A phenylalanine in a loop of the target, a DUF4258 domain-containing protein from Deinococcus, sat amid a cluster of side chains from the starting nanobody. Nothing here was measured: every structure and outcome was computed.

Target sequence: MNAAFDFTTEAVLDWEIEQIHRALDQGQLLFSRHALNELFNDALTEDEALDAISFYDHVSKDFPNNEQGRAAGINFEQTVERGTLRVKVGWRGNYLVITSMIL

Starting nanobody: QVQLQESGGGLVQAGSSLRLACAATGSTSSIKIIGWYRQAPGKQRGMVAIINSFGRTKYADSVKGRFTISRDNAKNTVYLQMNSLKPEDTATYYCHAETYDTGSRSSSGERYWGQGTQVTVSS

Computed backbone of the complex, before any changes:
């Protein structure tokens, strides 16, 4: 069963990253409507989001019910010329989805 | 604990091709990203082409369509095929690797550079 991340540990596990990278490589990583709006608002391309996931500097988890109220998922951060791009991937049903992008 | 050794540089005329190789030794299974940067005199070192552990590539705009990065996992070697060379490609080319942090893929570990190989393109 591969439709969830392991929220019993703070560490982002190798299989979680591999699962996301495999979906990316197979063209199966979707964008939510919210993430597409963020692309438009920040003048970002889909390729820039995929690059952050591929060439990240740092990954971290947002847990369910975290104190900050952020949706659960795995954040990929990449320092780029315009600043730090943070791209979140989460499960939506049986699909891995880019759910937010913040620059 | 990664060592990088470049080869394949030289002096060529514009329009020629060269193929650079970067042999990686040591803890090569820990390499997250490997590729090529270049630095011309008076310029900052800049990314040319990089490849990650599952094969996704990224190129500088100035080399797209002319340069191709590839990886031979059996030899732990990364290649840069440089076609249609221009005088503007003249630079020292450095192999660069970034590793995972030991025991975690959450953060980057260390960065490693090769000694560099000179590419000179005359008009």
């Amino acid at each position: 069963m591969n439709a969830a991340f392991d929220f019993t540990t703070e560490a982002v596990l190798d299989w979680e990253i591999e699962q996301i990278h495999r979906a990316l490589d197979q063209g199966q990583l979707l964008f939510s409507r919210h993430a597409l709006n963020e692309l438009f608002n920040d003048a970002l391309t889909e390729d820039e989001a995929l690059d952050a996931i591929s060439f990240y500097d740092h990954v971290s988890k947002d847990f369910p019910n975290n104190e900050q109220g952020r949706a659960a998922g795995i954040n990929f951060e990449q320092t780029v010329e315009r600043g730090t791009l943070r791209v979140k991937v989460g499960w939506r049903g049986n699909y891995l989805v880019i759910t937010s992008m913040i620059l | 604990q990664v060592q990088l050794q470049e080869s394949g540089g030289g002096l060529v005329q514009a329009g020629s091709s060269l193929r650079l190789a970067c042999a990686a030794t040591g803890s090569t299974s820990s390499i997250k990203i490997i590729g090529w940067y270049r630095q011309a005199p008076g310029k900052q070192r800049g990314m040319v082409a990089i490849i990650n552990s599952f094969g996704r590539t990224k190129y500088a705009d100035s080399v797209k369509g002319r340069f191709t990065i590839s990886r031979d996992n059996a030899k732990n070697t990364v290649y840069l095929q440089m076609n249609s060379l221009k005088p503007e490609d003249t630079a020292t080319y450095y192999c660069h690797a970034e590793t995972y942090d030991t025991g975690s893929r959450s953060s980057s570990g260390e960065r490693y550079w090769g000694q560099g190989t000179q590419v000179t393109v005359s008009s």

Numbering runs sequentially along each chain, not by an antibody scheme, and mutations always refer to the binder. The target's Phe55 was surrounded by binder Ile33 in CDR1 and Ile50, Asn52 and Lys58 in CDR2. Binder Phe54 lay against a target helix at His21, while CDR3 followed the target strand beginning at Asp57. This design served as the first lead.

On the first prediction, I51N, R105H and S107D would make binding far weaker. No reliable pose emerged. Binder Ile51 and Ser107 had only grazed the target, but Arg105 had formed salt bridges with target Asp14 and Glu18, which a mostly neutral histidine would probably not sustain.

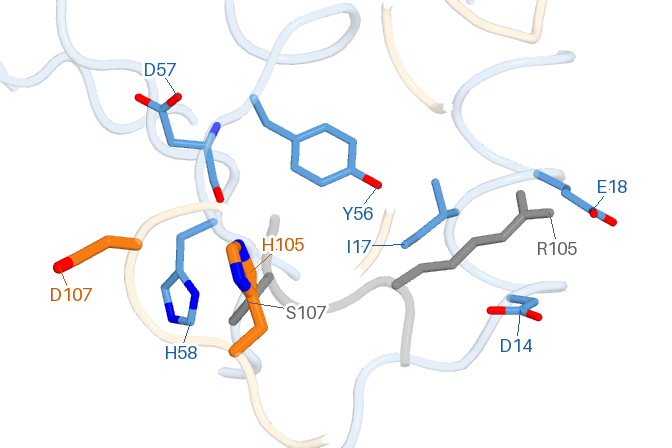
R105H and S107D overlaid on the earlier pose near target Asp14, Glu18 and Asp57, with old side chains gray, new ones orange and target residues blue. Each close-up shows one of several predicted models, with close polar atoms joined by dashes; only those that persist from model to model count as bonds in the text.

The next trial, I33N, N52I and E98M, was likely a major setback, again without a dependable pose. Binder Ile33 and Asn52 had both rested against target Phe55, and Asn52 had hydrogen-bonded to the target's Ser54 backbone. Disturbing them may have outweighed removing Glu98's charge from beside target Asp57.

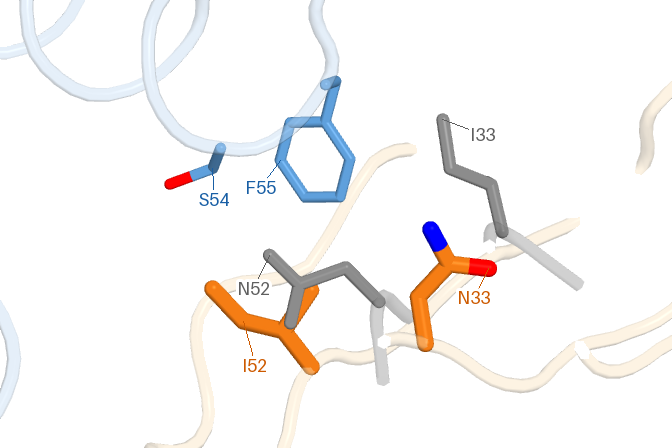
N52I and I33N beside target Ser54 and Phe55.

With E98K and Y100F in CDR3, predicted binding got much better. Where glutamate had faced a like charge, binder Lys98 formed a salt bridge with target Asp57 and hydrogen-bonded to the backbone of target Phe55 and Tyr56. Binder Phe100 packed against target Tyr56 and Asp57, whereas tyrosine had only brushed Tyr56. The pose shifted: binder Lys32 left target Tyr56 for Asp14, Ser104 paired with the target's Val12 backbone, and Arg56 lost its salt bridge to target Asp51. Charge reversal plausibly helped, though neither mutation was tested alone. Both were carried into the current lead.

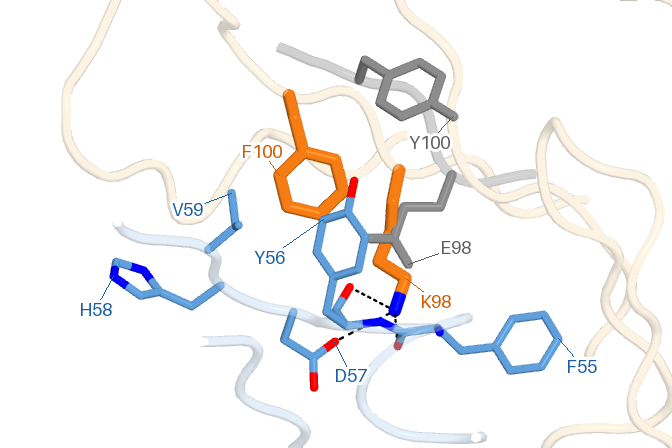
E98K and Y100F beside target Phe55, Tyr56 and Asp57.

Introducing N52P and K98L was predicted to lower binding sharply, leaving no trustworthy pose. Leucine could not reproduce binder Lys98's salt bridge or hydrogen bonds, and proline lacked the amide with which Asn52 had reached the target's Ser54 backbone.

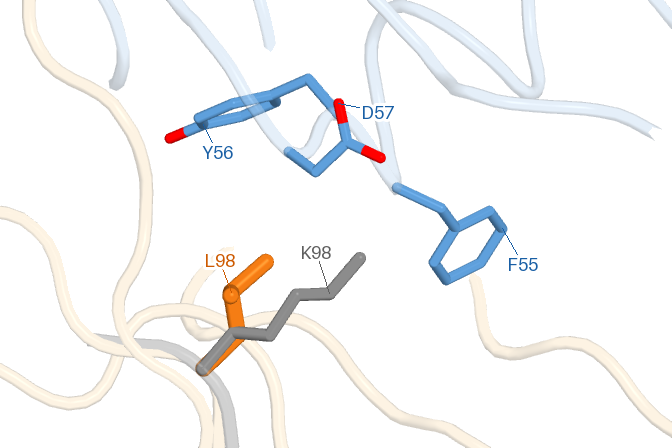
K98L beside target Phe55, Tyr56 and Asp57.

Compared with the current lead, F54Y, S104T and R111H produced looser modelled binding. Binder Tyr54 kept phenylalanine's packing on target Glu18, His21 and Arg22. However, Thr104 lost the backbone pairing with target Val12, and His111 lost the salt bridge to target Asp57. These losses seemed the likelier cause, even though binder Arg56 regained target Asp51.

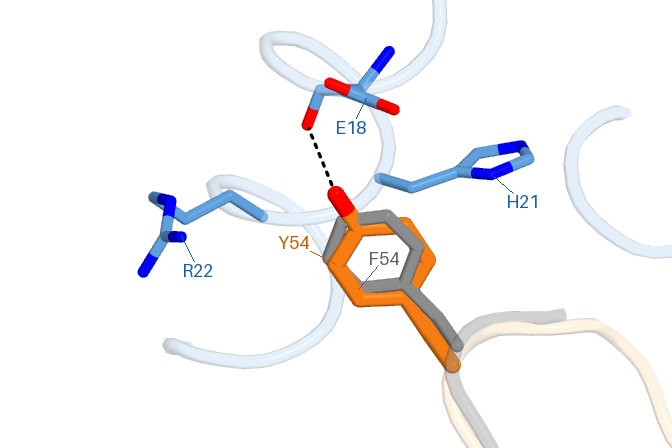
F54Y beside target Glu18, His21 and Arg22.

F54S, R56V and R105V were expected to make binding much weaker, and the complex could not be placed reliably. Binder Phe54 had covered the target helix, Arg56 had touched target Leu24, Ser54 and Phe55, and Arg105 had contacted target Glu10 and Lys61. Shrinking them together may have removed too much surface.

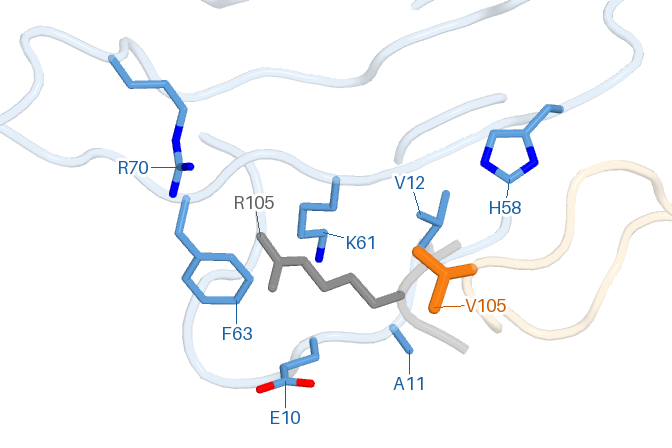
R105V overlaid on the earlier pose near target Glu10, Lys61 and Arg70.

The combination of I33A, F100D and S107G was likely a serious step back, with no convincing pose. Alanine shortened a side chain touching target Phe55, and aspartate replaced a ring with a negative charge beside target Asp57. Glycine may also have loosened the backbone that bonded to target His58 and Val59.

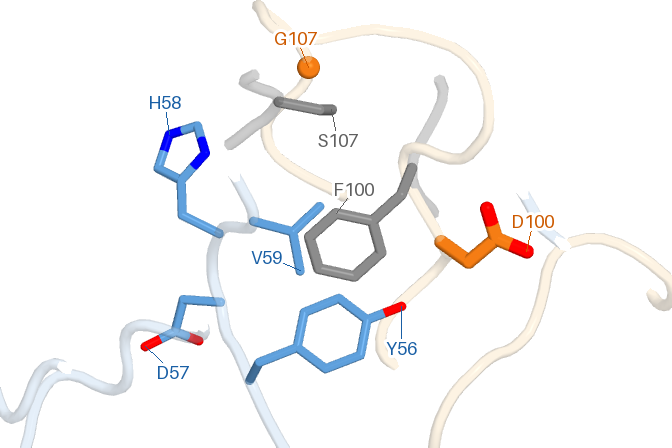
F100D and S107G beside target Tyr56, Asp57, His58 and Val59.

When it came to R56E and S104W, computed binding got far worse. Binder Trp104 preserved the backbone pairing with target Val12. Glu56 still hydrogen-bonded to target Ser54 but no longer packed on Leu24 or Phe55. Its negative charge near target Asp51 may have been unfavorable, although tryptophan's bulk could not be excluded.

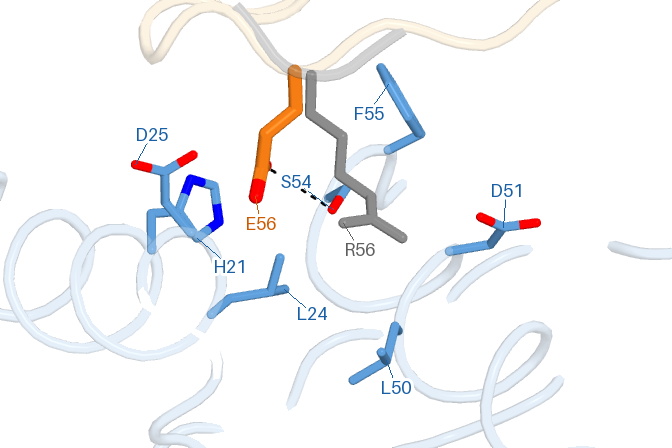
R56E near target Leu24, Asp51, Ser54 and Phe55.

Introducing I33R and R56Y was predicted to reduce binding greatly, and no credible pose remained. Both binder positions had touched target Phe55. A long, charged arginine probably suited that ring's surroundings less well than isoleucine, while tyrosine may have crowded the neighboring helix.

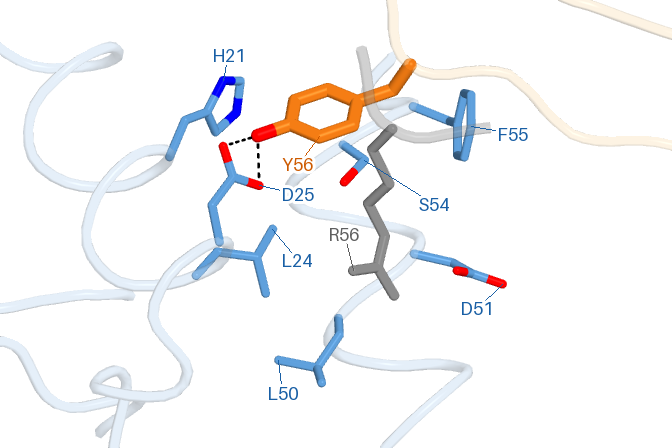
R56Y near target Leu24, Ser54 and Phe55.

Against the current lead, K32Y, K58Y and G103Y gave much looser predicted binding, with the pose unresolved. Binder Lys32 and Lys58 had formed salt bridges with target Asp14 and Asp51, respectively, which tyrosine could not replace. Gly103 had only skimmed target Ala11, but a ring there might have constrained CDR3.

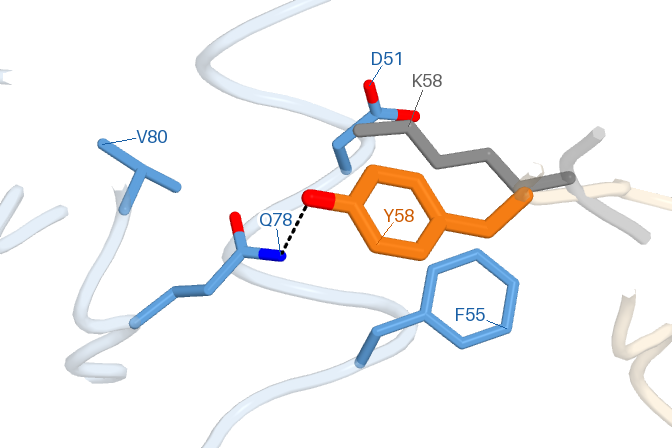
K58Y near target Asp51 and Phe55.

By the next prediction, F100A and R111K would weaken binding considerably. Binder Ala100 gave up the packing on target Tyr56 and Asp57, and Lys111, despite its charge, did not hold Asp57. Binder Asn52 and Lys98 also lost hydrogen bonds to the target backbone, suggesting that the ring or arginine's reach had steadied neighboring contacts.

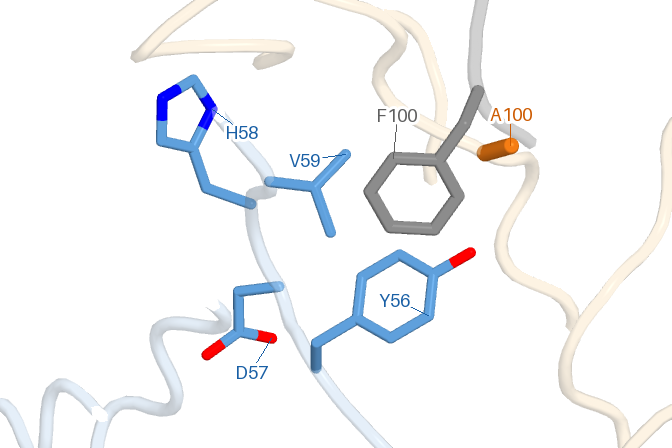
F100A beside target Tyr56 and Asp57.

N52I, S104E and R105A were likely a wash, so the lead stood. Binder Ile52 traded its hydrogen bond for packing on target His21, Ser54 and Phe55. Glu104 and Ala105 lost their bonds to the target backbone, though Ala105 still touched target Glu10 and binder Arg56 regained target Asp51. Neither Asn52 nor Arg105 appeared indispensable in this setting.

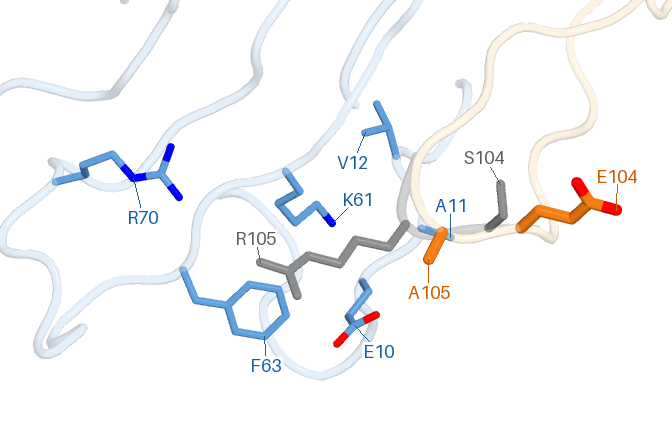
R105A and S104E near target Glu10, Val12 and Lys61.

With I50P and R56S in CDR2, modelled binding stayed about where it was, and neither was kept. Binder Pro50 still packed on target Phe55, while Ser56 made only glancing contact. Binder Ile33 picked up target Tyr56, perhaps compensating. Arg56's contacts thus looked expendable, hinting that earlier losses involving it reflected the particular replacement or accompanying mutations.

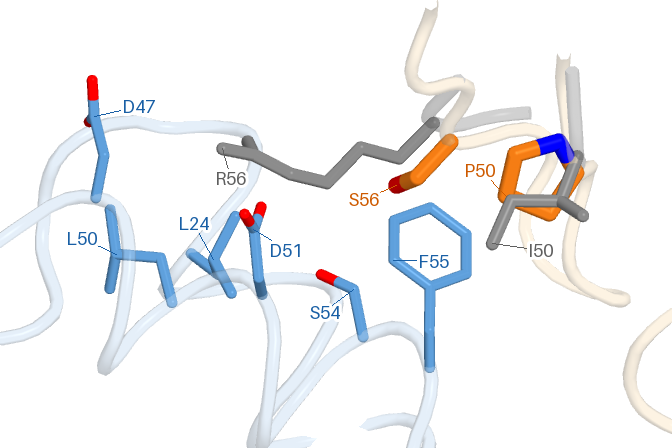
R56S and I50P near target Leu24, Ser54 and Phe55.

Introducing N52T, T102V and S107G was expected to lower binding steeply, and no pose could be trusted. Binder Asn52 had contacted target Ser54 and Phe55, and Thr102 had rested on target Asp14, where valine offered no hydroxyl. Glycine again may have made the segment along target His58 and Val59 too flexible.

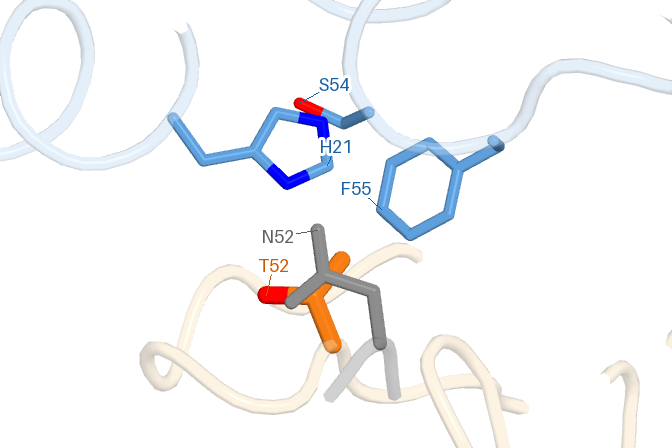
N52T near target His21, Ser54 and Phe55.

Relative to the current lead, F54Y, S107V and S108D produced tighter predicted binding. Binder Tyr54 packed on target Glu18 and His21, Val107 retained the backbone bonds to target His58 and Val59, and Asp108 kept a hydrogen bond to His58. Binder Thr102, Ser106 and Gly109 gained hydrogen bonds to target Asp14, His58 and Asp57, respectively, while Lys32 lost its salt bridge. Valine's preference for extended backbones may have settled CDR3 along the strand, but no mutation was isolated. All three entered the current lead.

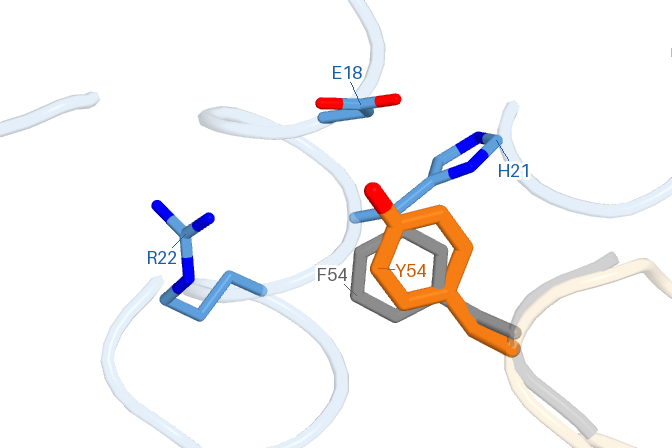
F54Y beside target Glu18, His21 and Arg22.

As modelled, Y54F, T102I and S106G would make binding far weaker. Binder Phe54 kept the same helix contacts, but Ile102 and Gly106 lost their hydrogen bonds to target Asp14 and His58. Backbone bonds to target Val12 and Lys61 also disappeared, suggesting that these small hydroxyl side chains had helped position CDR3.

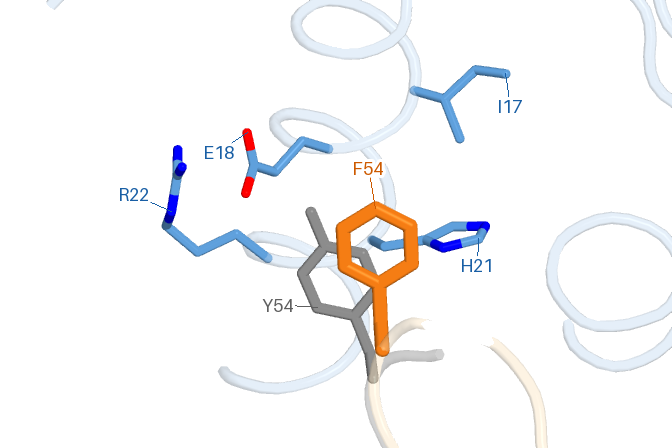
Y54F beside target Glu18 and His21.

I33V, R105D and D108T were likely a large setback. Binder Val33 still touched target Phe55, but Asp105 lost target Glu10 and Lys61, and both Thr108 and Ser106 lost their hydrogen bonds to target His58. Since alanine had been tolerated at binder position 105, repulsion from Glu10 was a plausible contributor.

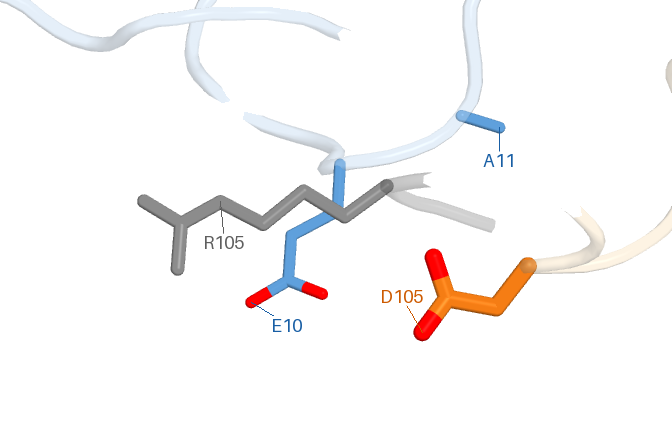
R105D near target Glu10 and Ala11, with the old binder overlaid on the new pose.

For Y54N, T102R and S104Y, predicted binding got much worse. The nanobody adopted a different pose, in which none of the new residues held a steady contact. Losing the ring against target His21, or adding bulk near target Asp14 and Val12, could have displaced it.

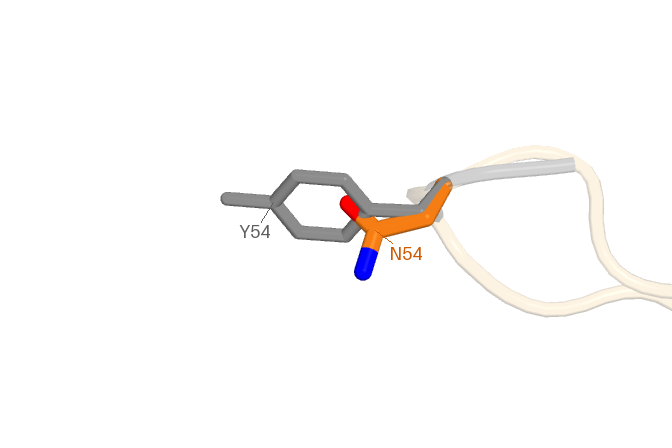
Y54N with the old binder overlaid on the new pose, and no target residue near enough to draw.

The best design carried F54Y, E98K, Y100F, S107V and S108D. It was predicted to bind far better than the start, with a confidently modelled interface.

Final nanobody: QVQLQESGGGLVQAGSSLRLACAATGSTSSIKIIGWYRQAPGKQRGMVAIINSYGRTKYADSVKGRFTISRDNAKNTVYLQMNSLKPEDTATYYCHAKTFDTGSRSVDGERYWGQGTQVTVSS

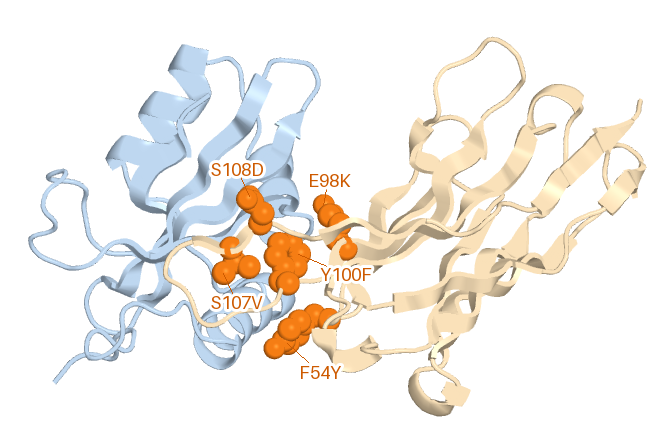
The final complex, with the target pale blue, the binder pale orange and mutated side chains as orange spheres.

Because mutations came in groups, preferences at single positions remained inferences. The predictions favored nonpolar packing around target Phe55 from binder positions 33 and 50, an aromatic ring at binder position 54 against the helix, and Lys58 opposite target Asp51. Around target Tyr56 and Asp57, they favored binder Lys98, Phe100 and Arg111. Elsewhere in CDR3, they favored small hydrogen-bonding side chains at 102, 106 and 108, with Val107 pairing along the target strand. Binder positions 52, 56 and 105 tolerated some changes. The predictions disfavored designs with acids at 56, 100 or 105, glycine at 106 or 107, polar residues at 33, or no ring at 54 or 100.